# A minibinder against the sigma factor SigM

The starting design was a helical minibinder of 79 residues, directed against the RNA polymerase sigma factor SigM from Eubacteriales.

Target sequence: MESHLSFDDIYEQLFPSVYRFVRVRIPGRDIEDVVAEIMAKIWRALPSFRGPNLKSWALRIAYNHVADYYRRSRRIPALIPLEDNLPGSDPCEETAAVLRIGEVLAGLPPKQTAVIQLRLVEGLSADDVAGILGITHEAVDSMLYRAKKGFRKIYRDLETAGGEQK

Starting binder sequence: SDEEERERIRAKGYSEESVELDMRVKALYAAFQPKVGGLTTPQRIGLSYLRRIQEELGLNSEGGEEADEREYRRSRRRR

Predicted starting complex, target first:
């Protein structure tokens, strides 16, 4: 299915999803290199893509690559809060609330945050997510429910604890 | 320089084909670094991702938890 797509076309279609996946899982200093590695893998593997969902297929490559990254580094995988990479401005209340979402995600087990991201942000079906994560459709549904419940609990705890704002 | 970056990538054990692909991706990634309104495009993608999660979860609402529970019970119903 690749035959007429250029590298730039593939990059433009898939970079936002790959970047979103990598950004929250890879330390800031390594994000650029890891994104580059994943996009190169996707391009090289594209002739073998058989469909039907290019994004789902590409995100499986990203998921496996991140797993390999941690295996090579011998670090324990954990979600990384989105940093205040925002240049030169005080966060408004709206931005601060959004950044808190990233902190909450970092408190969840990695597979639970992956299910939230893949199902809710990337819009993938439960079957697609099951294929990416190597689990059953039912496990995806159960995990999404638990992930939402855990997310809400942590979010409430951060608001009431008062230890979240800078 | 480009040659210094290629040498860095080669040091990681990449094949020459992979070096050139990596250089192209890095060039495209760098094209997203110019700032618009104080943020690069990757930063905006990251923030919009979090806003989407905020919206999808209807944060700190009792109605949101009940809706999640109903949705899960529905998903477990036999066909």
């Amino acid at each position: 299915m690749e035959s007429h797509l250029s590298f730039d076309d593939i990059y433009e279609q898939l970079f936002p999803s790959v970047y979103r996946f990598v950004r929250v899982r890879i330390p800031g200093r390594d994000i650029e290199d890891v994104v580059a590695e994943i996009m190169a893998k996707i391009w090289r593997a594209l002739p073998s893509f058989r469909g039907p969902n290019l994004k789902s297929w590409a995100l499986r490559i990203a998921y496996n690559h991140v797993a390999d990254y941690y295996r090579r580094s011998r670090r324990i995988p954990a979600l990384i809060p989105l940093e205040d990479n925002l240049p030169g401005s005080d966060p408004c209340e709206e931005t601060a609330a959004v950044l808190r979402i990233g902190e909450v995600l970092a408190g969840l087990p990695p597979k639970q945050t992956a299910v939230i991201q893949l199902r809710l942000v990337e819009g993938l079906s439960a079957d697609d997510v099951a294929g990416i994560l190597g689990i059953t459709h039912e496990a995806v549904d159960s995990m999404l429910y638990r992930a939402k419940k855990g997310f809400r609990k942590i979010y409430r705890d951060l608001e009431t604890a008062g230890g979240e704002q800078k | 320089s480009d040659e210094e970056e290629r040498e860095r990538i080669r040091a990681k054990g990449y094949s020459e084909e992979s070096v050139e692909l990596d250089m192209r991706v890095k060039a495209l990634y760098a094209a997203f670094q110019p700032k618009v309104g104080g943020l690069t495009t990757p930063q905006r993608i990251g923030l919009s991702y979090l806003r989407r999660i905020q919206e999808e979860l209807g944060l700190n609402s009792e109605g949101g938890e009940e809706a999640d529970e109903r949705e899960y019970r529905r998903s477990r119903r036999r066909r």

All structures and outcomes were computed rather than measured, with each substitution judged by how a model rated the predicted interface.

The binder's first helix formed salt bridges to target Asp33, and its second lay across an aromatic patch made of target Phe7, Tyr11, Phe15 and Tyr19. The third ran from that patch to a hydrophobic surface that included target Val98, Ile101, Leu105, Val121 and Phe151. The fourth rested against target Tyr145 and paired acidic side chains with target Lys148, Arg152 and Arg156.

Each candidate was made from the best binder so far, called the parent sequence, and compared with it.

## Tyr49→Met

Binder Tyr49, in the third helix, lay against target Arg20, Val24, Leu105, Gln117 and Val121. With methionine in its place, the candidate ranked better and became the parent sequence.

Met49 kept the contacts with target Arg20, Gln117 and Val121 but gave up the others, and binder Arg8 lost its salt bridge to target Asp33. Contacts alone therefore did not explain the gain. A flexible, unbranched side chain may have fitted the space more comfortably than a rigid ring.

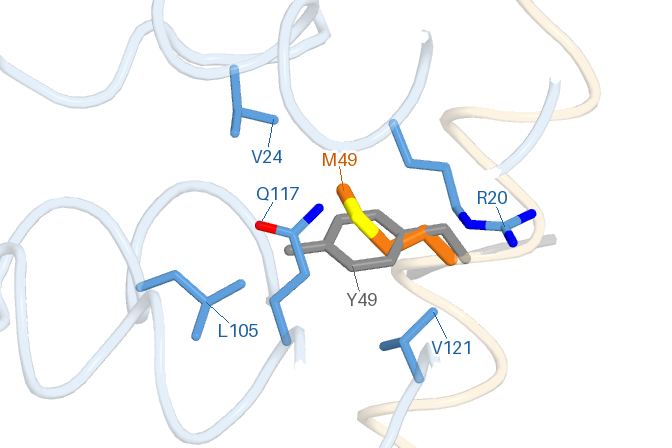
Tyr49→Met, with the old side chain in gray, the new one in orange, and target Arg20, Val24, Leu105, Gln117 and Val121 in blue. In every panel, a dashed line is a polar contact in that particular model; the text goes by what most predictions agree on, which may be fewer bonds.

## Tyr29→Gln/Tyr72→Glu

In the binder's second helix, Tyr29 touched target Phe15, Glu32 and Val35 and made a backbone hydrogen bond to Tyr11. Binder Tyr72, in the fourth helix, met target Asp141, Ser142 and Tyr145. Changing them to glutamine and glutamate gave a candidate that ranked worse, and both substitutions were dropped.

The complex could not be modelled reliably, so the new contacts were unknown. Loss of aromatic packing was a plausible cause, as was a negative charge near target Asp141, but the two substitutions could not be separated.

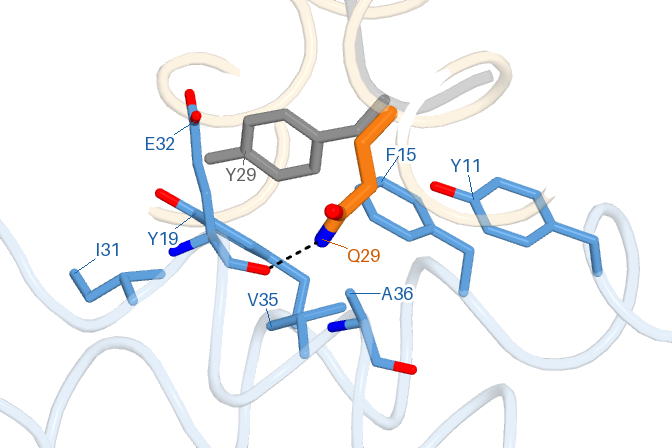
Tyr29→Gln, shown with target residues including Tyr11, Phe15, Tyr19, Glu32 and Val35.

## Gly46→Tyr

Gly46, in the binder's third helix, only grazed target Tyr19 and Leu82. Tyrosine here ranked better and was carried forward.

The new ring lay against target Arg23, the kind of flat, charged partner that suits an aromatic face. It probably filled space that glycine had left empty, and replacing glycine may also have steadied the helix.

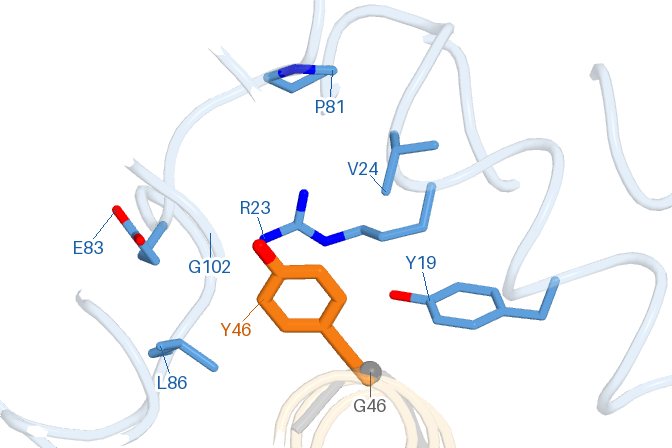
Gly46→Tyr amid target residues including Tyr19, Arg23, Val24 and Leu86.

## Val25→Ala

From the second helix, binder Val25 reached target Phe7, Tyr11, Ala36 and Met39. Trimming it to alanine produced a better-ranked candidate, which took over as the parent sequence.

Ala25 lost target Met39, kept the other neighbours and added a backbone hydrogen bond to target Tyr11. Binder Pro42 also came into contact with target Phe15. The smaller residue, which favors a helix more than valine does, may have let the binder settle closer to the aromatic patch.

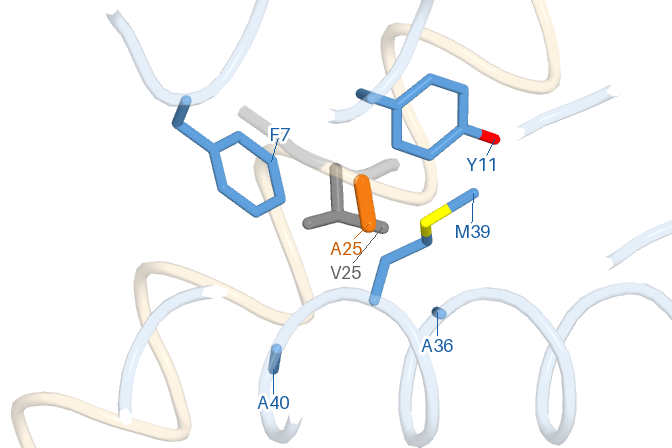
Val25→Ala beside target Phe7, Tyr11, Ala36, Met39 and Ala40.

## Arg78→Phe

Binder Arg78, near the end of the fourth helix, had no lasting contact with the target in the parent sequence. The phenylalanine candidate ranked about the same, so arginine stayed.

Phe78 found no stable partner either. The position apparently lay too far outside the interface for this change of chemistry to matter.

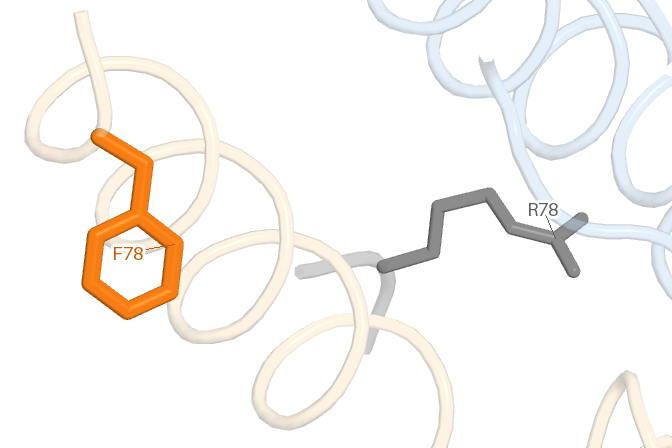
Arg78→Phe, with the old binder laid onto the new pose and no target residue near enough to draw.

## Phe32→Lys/Glu71→Gln

Binder Phe32, in the second helix, rested on target Tyr11 and Phe15, while binder Glu71, in the fourth, had no consistent partner. With lysine and glutamine at these positions the candidate ranked better, and both were kept.

Lys32 still lay along both target rings and also formed a salt bridge with target Glu12, whereas Gln71 remained unengaged. Lysine can offer its hydrocarbon stem for packing and its tip for ion pairing. That made it the likelier source of the gain, although neither substitution was tested alone.

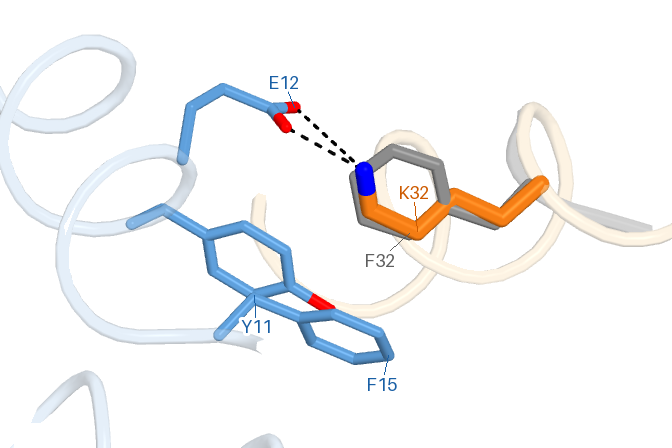
Phe32→Lys with target Tyr11, Glu12 and Phe15.

## Met49→Val/Glu69→Asp

Binder Met49 touched target Arg20, Gln117 and Val121, and binder Glu69, in the fourth helix, leaned on target Tyr145. Shortened to valine and aspartate, the pair ranked worse, leaving the parent sequence in place.

Val49 no longer reached target Gln117. Asp69 stayed against target Tyr145, hydrogen-bonded to it and formed a salt bridge with target Lys149, while binder Glu65 gained one with target Arg156. These polar additions may have been outweighed by a poorer fit of the short, branched valine, though this candidate alone could not establish that.

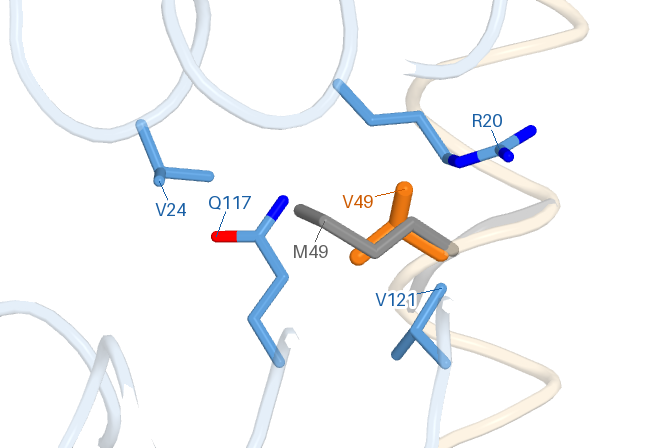
Met49→Val among target Arg20, Val24, Gln117 and Val121.

## Glu65→Asp/Tyr72→Arg

Both substitutions fell in the binder's fourth helix, where Glu65 brushed target Lys149 and Arg152 and Tyr72 lay against target Tyr145. The ranking was essentially unchanged, and neither was adopted.

Neither new residue held a contact. Binder Asp68 also lost its salt bridges to target Lys148 and Arg152, and binder Glu69 no longer rested on target Tyr145. That these losses were tolerated suggested that this helix contributed little to predicted binding.

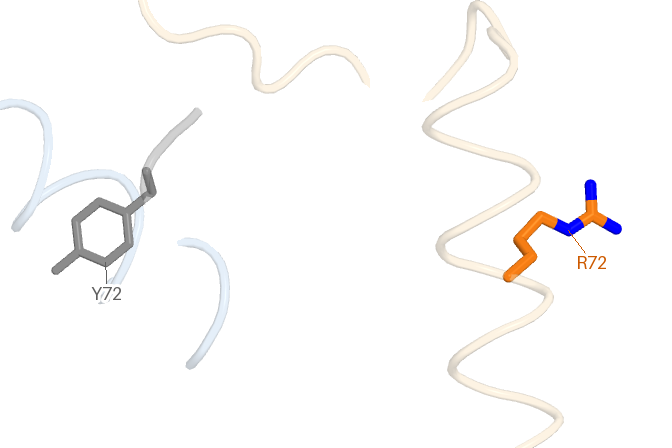
Tyr72→Arg, with the old binder superimposed on the new pose and no target residue within drawing range.

## Lys12→Phe/Asp22→Ile

Binder Lys12, in the first helix, formed salt bridges with target Asp33 and Glu37. Binder Asp22, in the second, made only glancing contact with the same acids and with target Ala36. The candidate carrying phenylalanine and isoleucine ranked better and became the parent sequence.

Phe12 had no steady partner, but Ile22 settled against target Ala36 and Glu37. Binder Glu17 gained packing and a salt bridge with target Arg44. Binder Lys26 paired with target Glu32 while giving up its packing against target Asp33 and Ala36. Replacing an acid near other acids with a nonpolar side chain plausibly eased repulsion and improved the fit, but the gain could be assigned only to the pair.

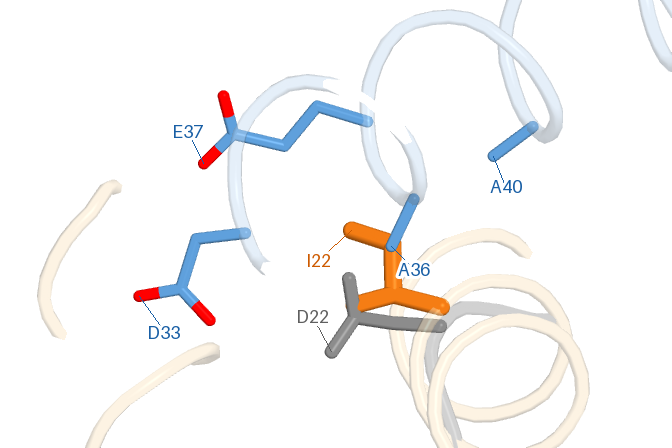
Asp22→Ile facing target Asp33, Ala36, Glu37 and Ala40.

## Glu17→Gly/Ser75→His

Glu17, in the binder's second helix, lay against target Arg44 in a salt bridge, and binder Ser75, in the fourth, scarcely reached target Asp141. Glycine and histidine together ranked level with the parent sequence and were not retained.

Gly17 kept only a faint contact with target Arg44, and His75 made none that persisted. The salt bridge seemed dispensable, as ion pairs exposed to water often are.

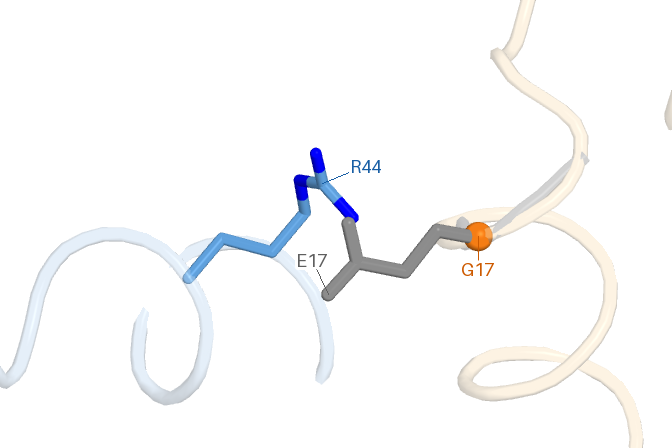
Glu17→Gly next to target Arg44.

## Tyr29→Phe

Binder Tyr29 now sat against target Phe15, Tyr19 and Glu32. Removing its hydroxyl group left the ranking much as it was, and tyrosine remained.

Phe29 kept those neighbours, added target Ile31 and Val35, and made a backbone hydrogen bond to target Tyr11. Elsewhere, binder Ser75 hydrogen-bonded to target Asp141. The hydroxyl thus appeared unnecessary, while the earlier candidate containing Gln29 hinted that the ring mattered.

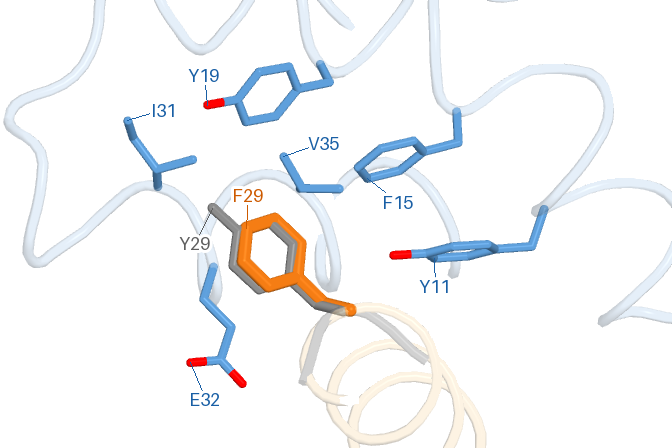
Tyr29→Phe with target Tyr11, Phe15, Tyr19, Ile31, Glu32 and Val35.

## Pro42→Met

Near the start of the third helix, binder Pro42 contacted target Phe15 and Tyr19. Methionine ranked about equally and was not carried forward.

Met42 met the same rings, and binder Gln43 gained a hydrogen bond to the backbone of target Asn85. Either nonpolar side chain seemed able to cover this spot, with no advantage from extra length.

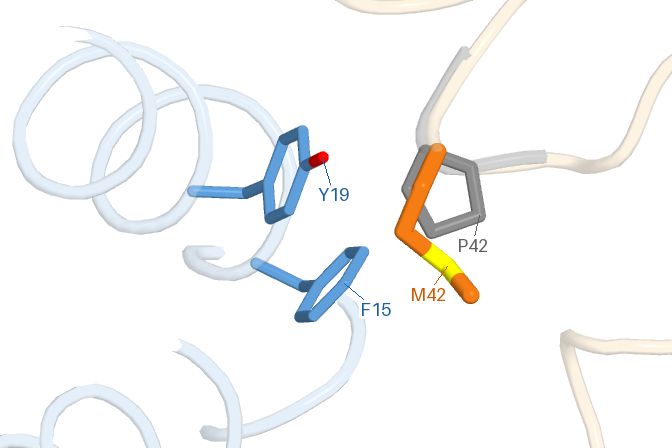
Pro42→Met beside target Phe15 and Tyr19.

## Leu28→Lys

Binder Leu28, in the second helix, touched target Phe7, Asp8 and Tyr11. Lysine made no appreciable difference to the ranking, so the parent sequence stood.

Lys28 kept target Asp8 and Tyr11, lost Phe7 and formed a salt bridge with Glu12. The new ion pair may have merely offset the lost hydrophobic contact, especially as binder Lys32 already paired with that glutamate.

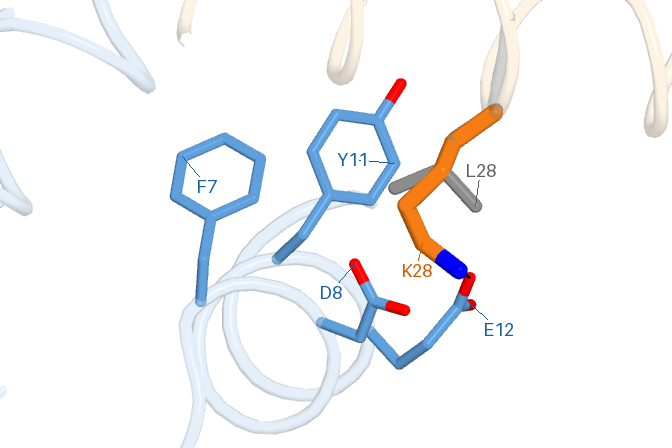
Leu28→Lys with target Phe7, Asp8, Tyr11 and Glu12.

## Glu69→Asp

Binder Glu69 lay against target Tyr145 and hydrogen-bonded to it. On its own, the substitution to aspartate ranked about the same, and glutamate was retained.

Asp69 held no stable contact this time, again suggesting that the position mattered little. Although the parent sequence had changed in between, the result pointed to valine as the likely liability in Met49→Val/Glu69→Asp.

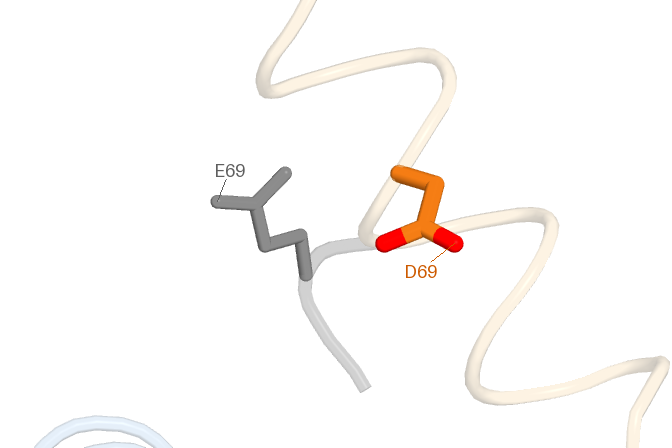
Glu69→Asp, with the old binder overlaid on the new pose and no target residue close enough to show.

## Leu28→Lys/Gly64→Ser

Binder Leu28, still against target Phe7, Asp8 and Tyr11, was again changed to lysine. Serine also replaced binder Gly64, a fourth-helix residue with no regular target contact. The combination ranked alongside the parent sequence and was set aside.

Lys28 again traded target Phe7 for a salt bridge with Glu12. Ser64 just grazed target Arg152, and binder Pro42 lost contact with target Phe15. As lysine alone had also been neutral, serine appeared to add little.

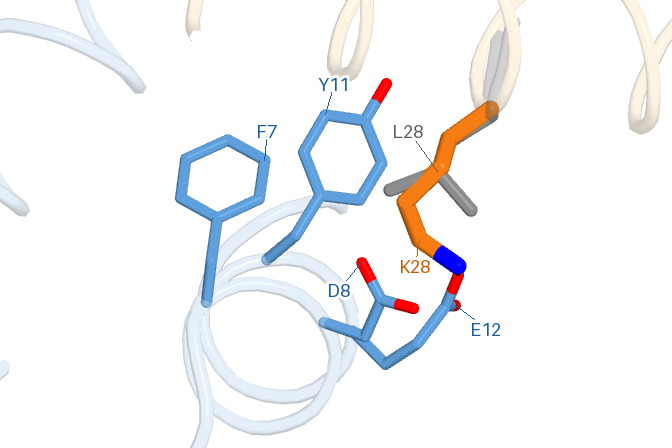
Leu28→Lys in the double substitution, with target Phe7, Asp8, Tyr11 and Glu12.

## What SigM wants from a binder

The best design overall carried Lys12→Phe/Asp22→Ile/Val25→Ala/Phe32→Lys/Gly46→Tyr/Tyr49→Met/Glu71→Gln. It ranked far better than the starting design, and its interface was predicted with confidence.

Final binder sequence: SDEEERERIRAFGYSEESVELIMRAKALYAAKQPKVGGLTTPQRIYLSMLRRIQEELGLNSEGGEEADERQYRRSRRRR

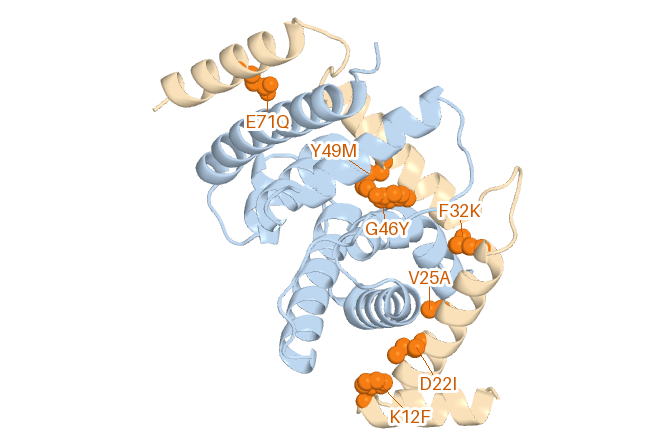
The whole final complex, with the target in pale blue, the binder in pale orange and side chains that differ from the start as orange spheres.

The predictions favored an interface carried by the binder's second and third helices. Against the target's aromatic patch, they preferred a small residue at binder position 25 and accepted tyrosine or phenylalanine at 29 and proline or methionine at 42. They also favored a nonpolar side chain at 22, beside target Ala36 and Glu37, and lysine at 32, within reach of target Glu12, though each was tested only as part of a pair.

In the third helix, the preferred residues were tyrosine at 46, against target Arg23, and the long, flexible methionine at 49. Binder Ile45, Leu50, Ile53 and Leu57 supplied further hydrophobic packing but were never varied.

The rankings argued against valine at binder position 25, glycine at 46 and tyrosine at 49. Less directly, they argued against valine at 49, an acid at 22 and removing the rings at 29 and 72 together. Salt bridges gained or lost at the margins, particularly along the fourth helix, were a poor guide to predicted binding, which seemed to depend more on side-chain fit in the two central helices.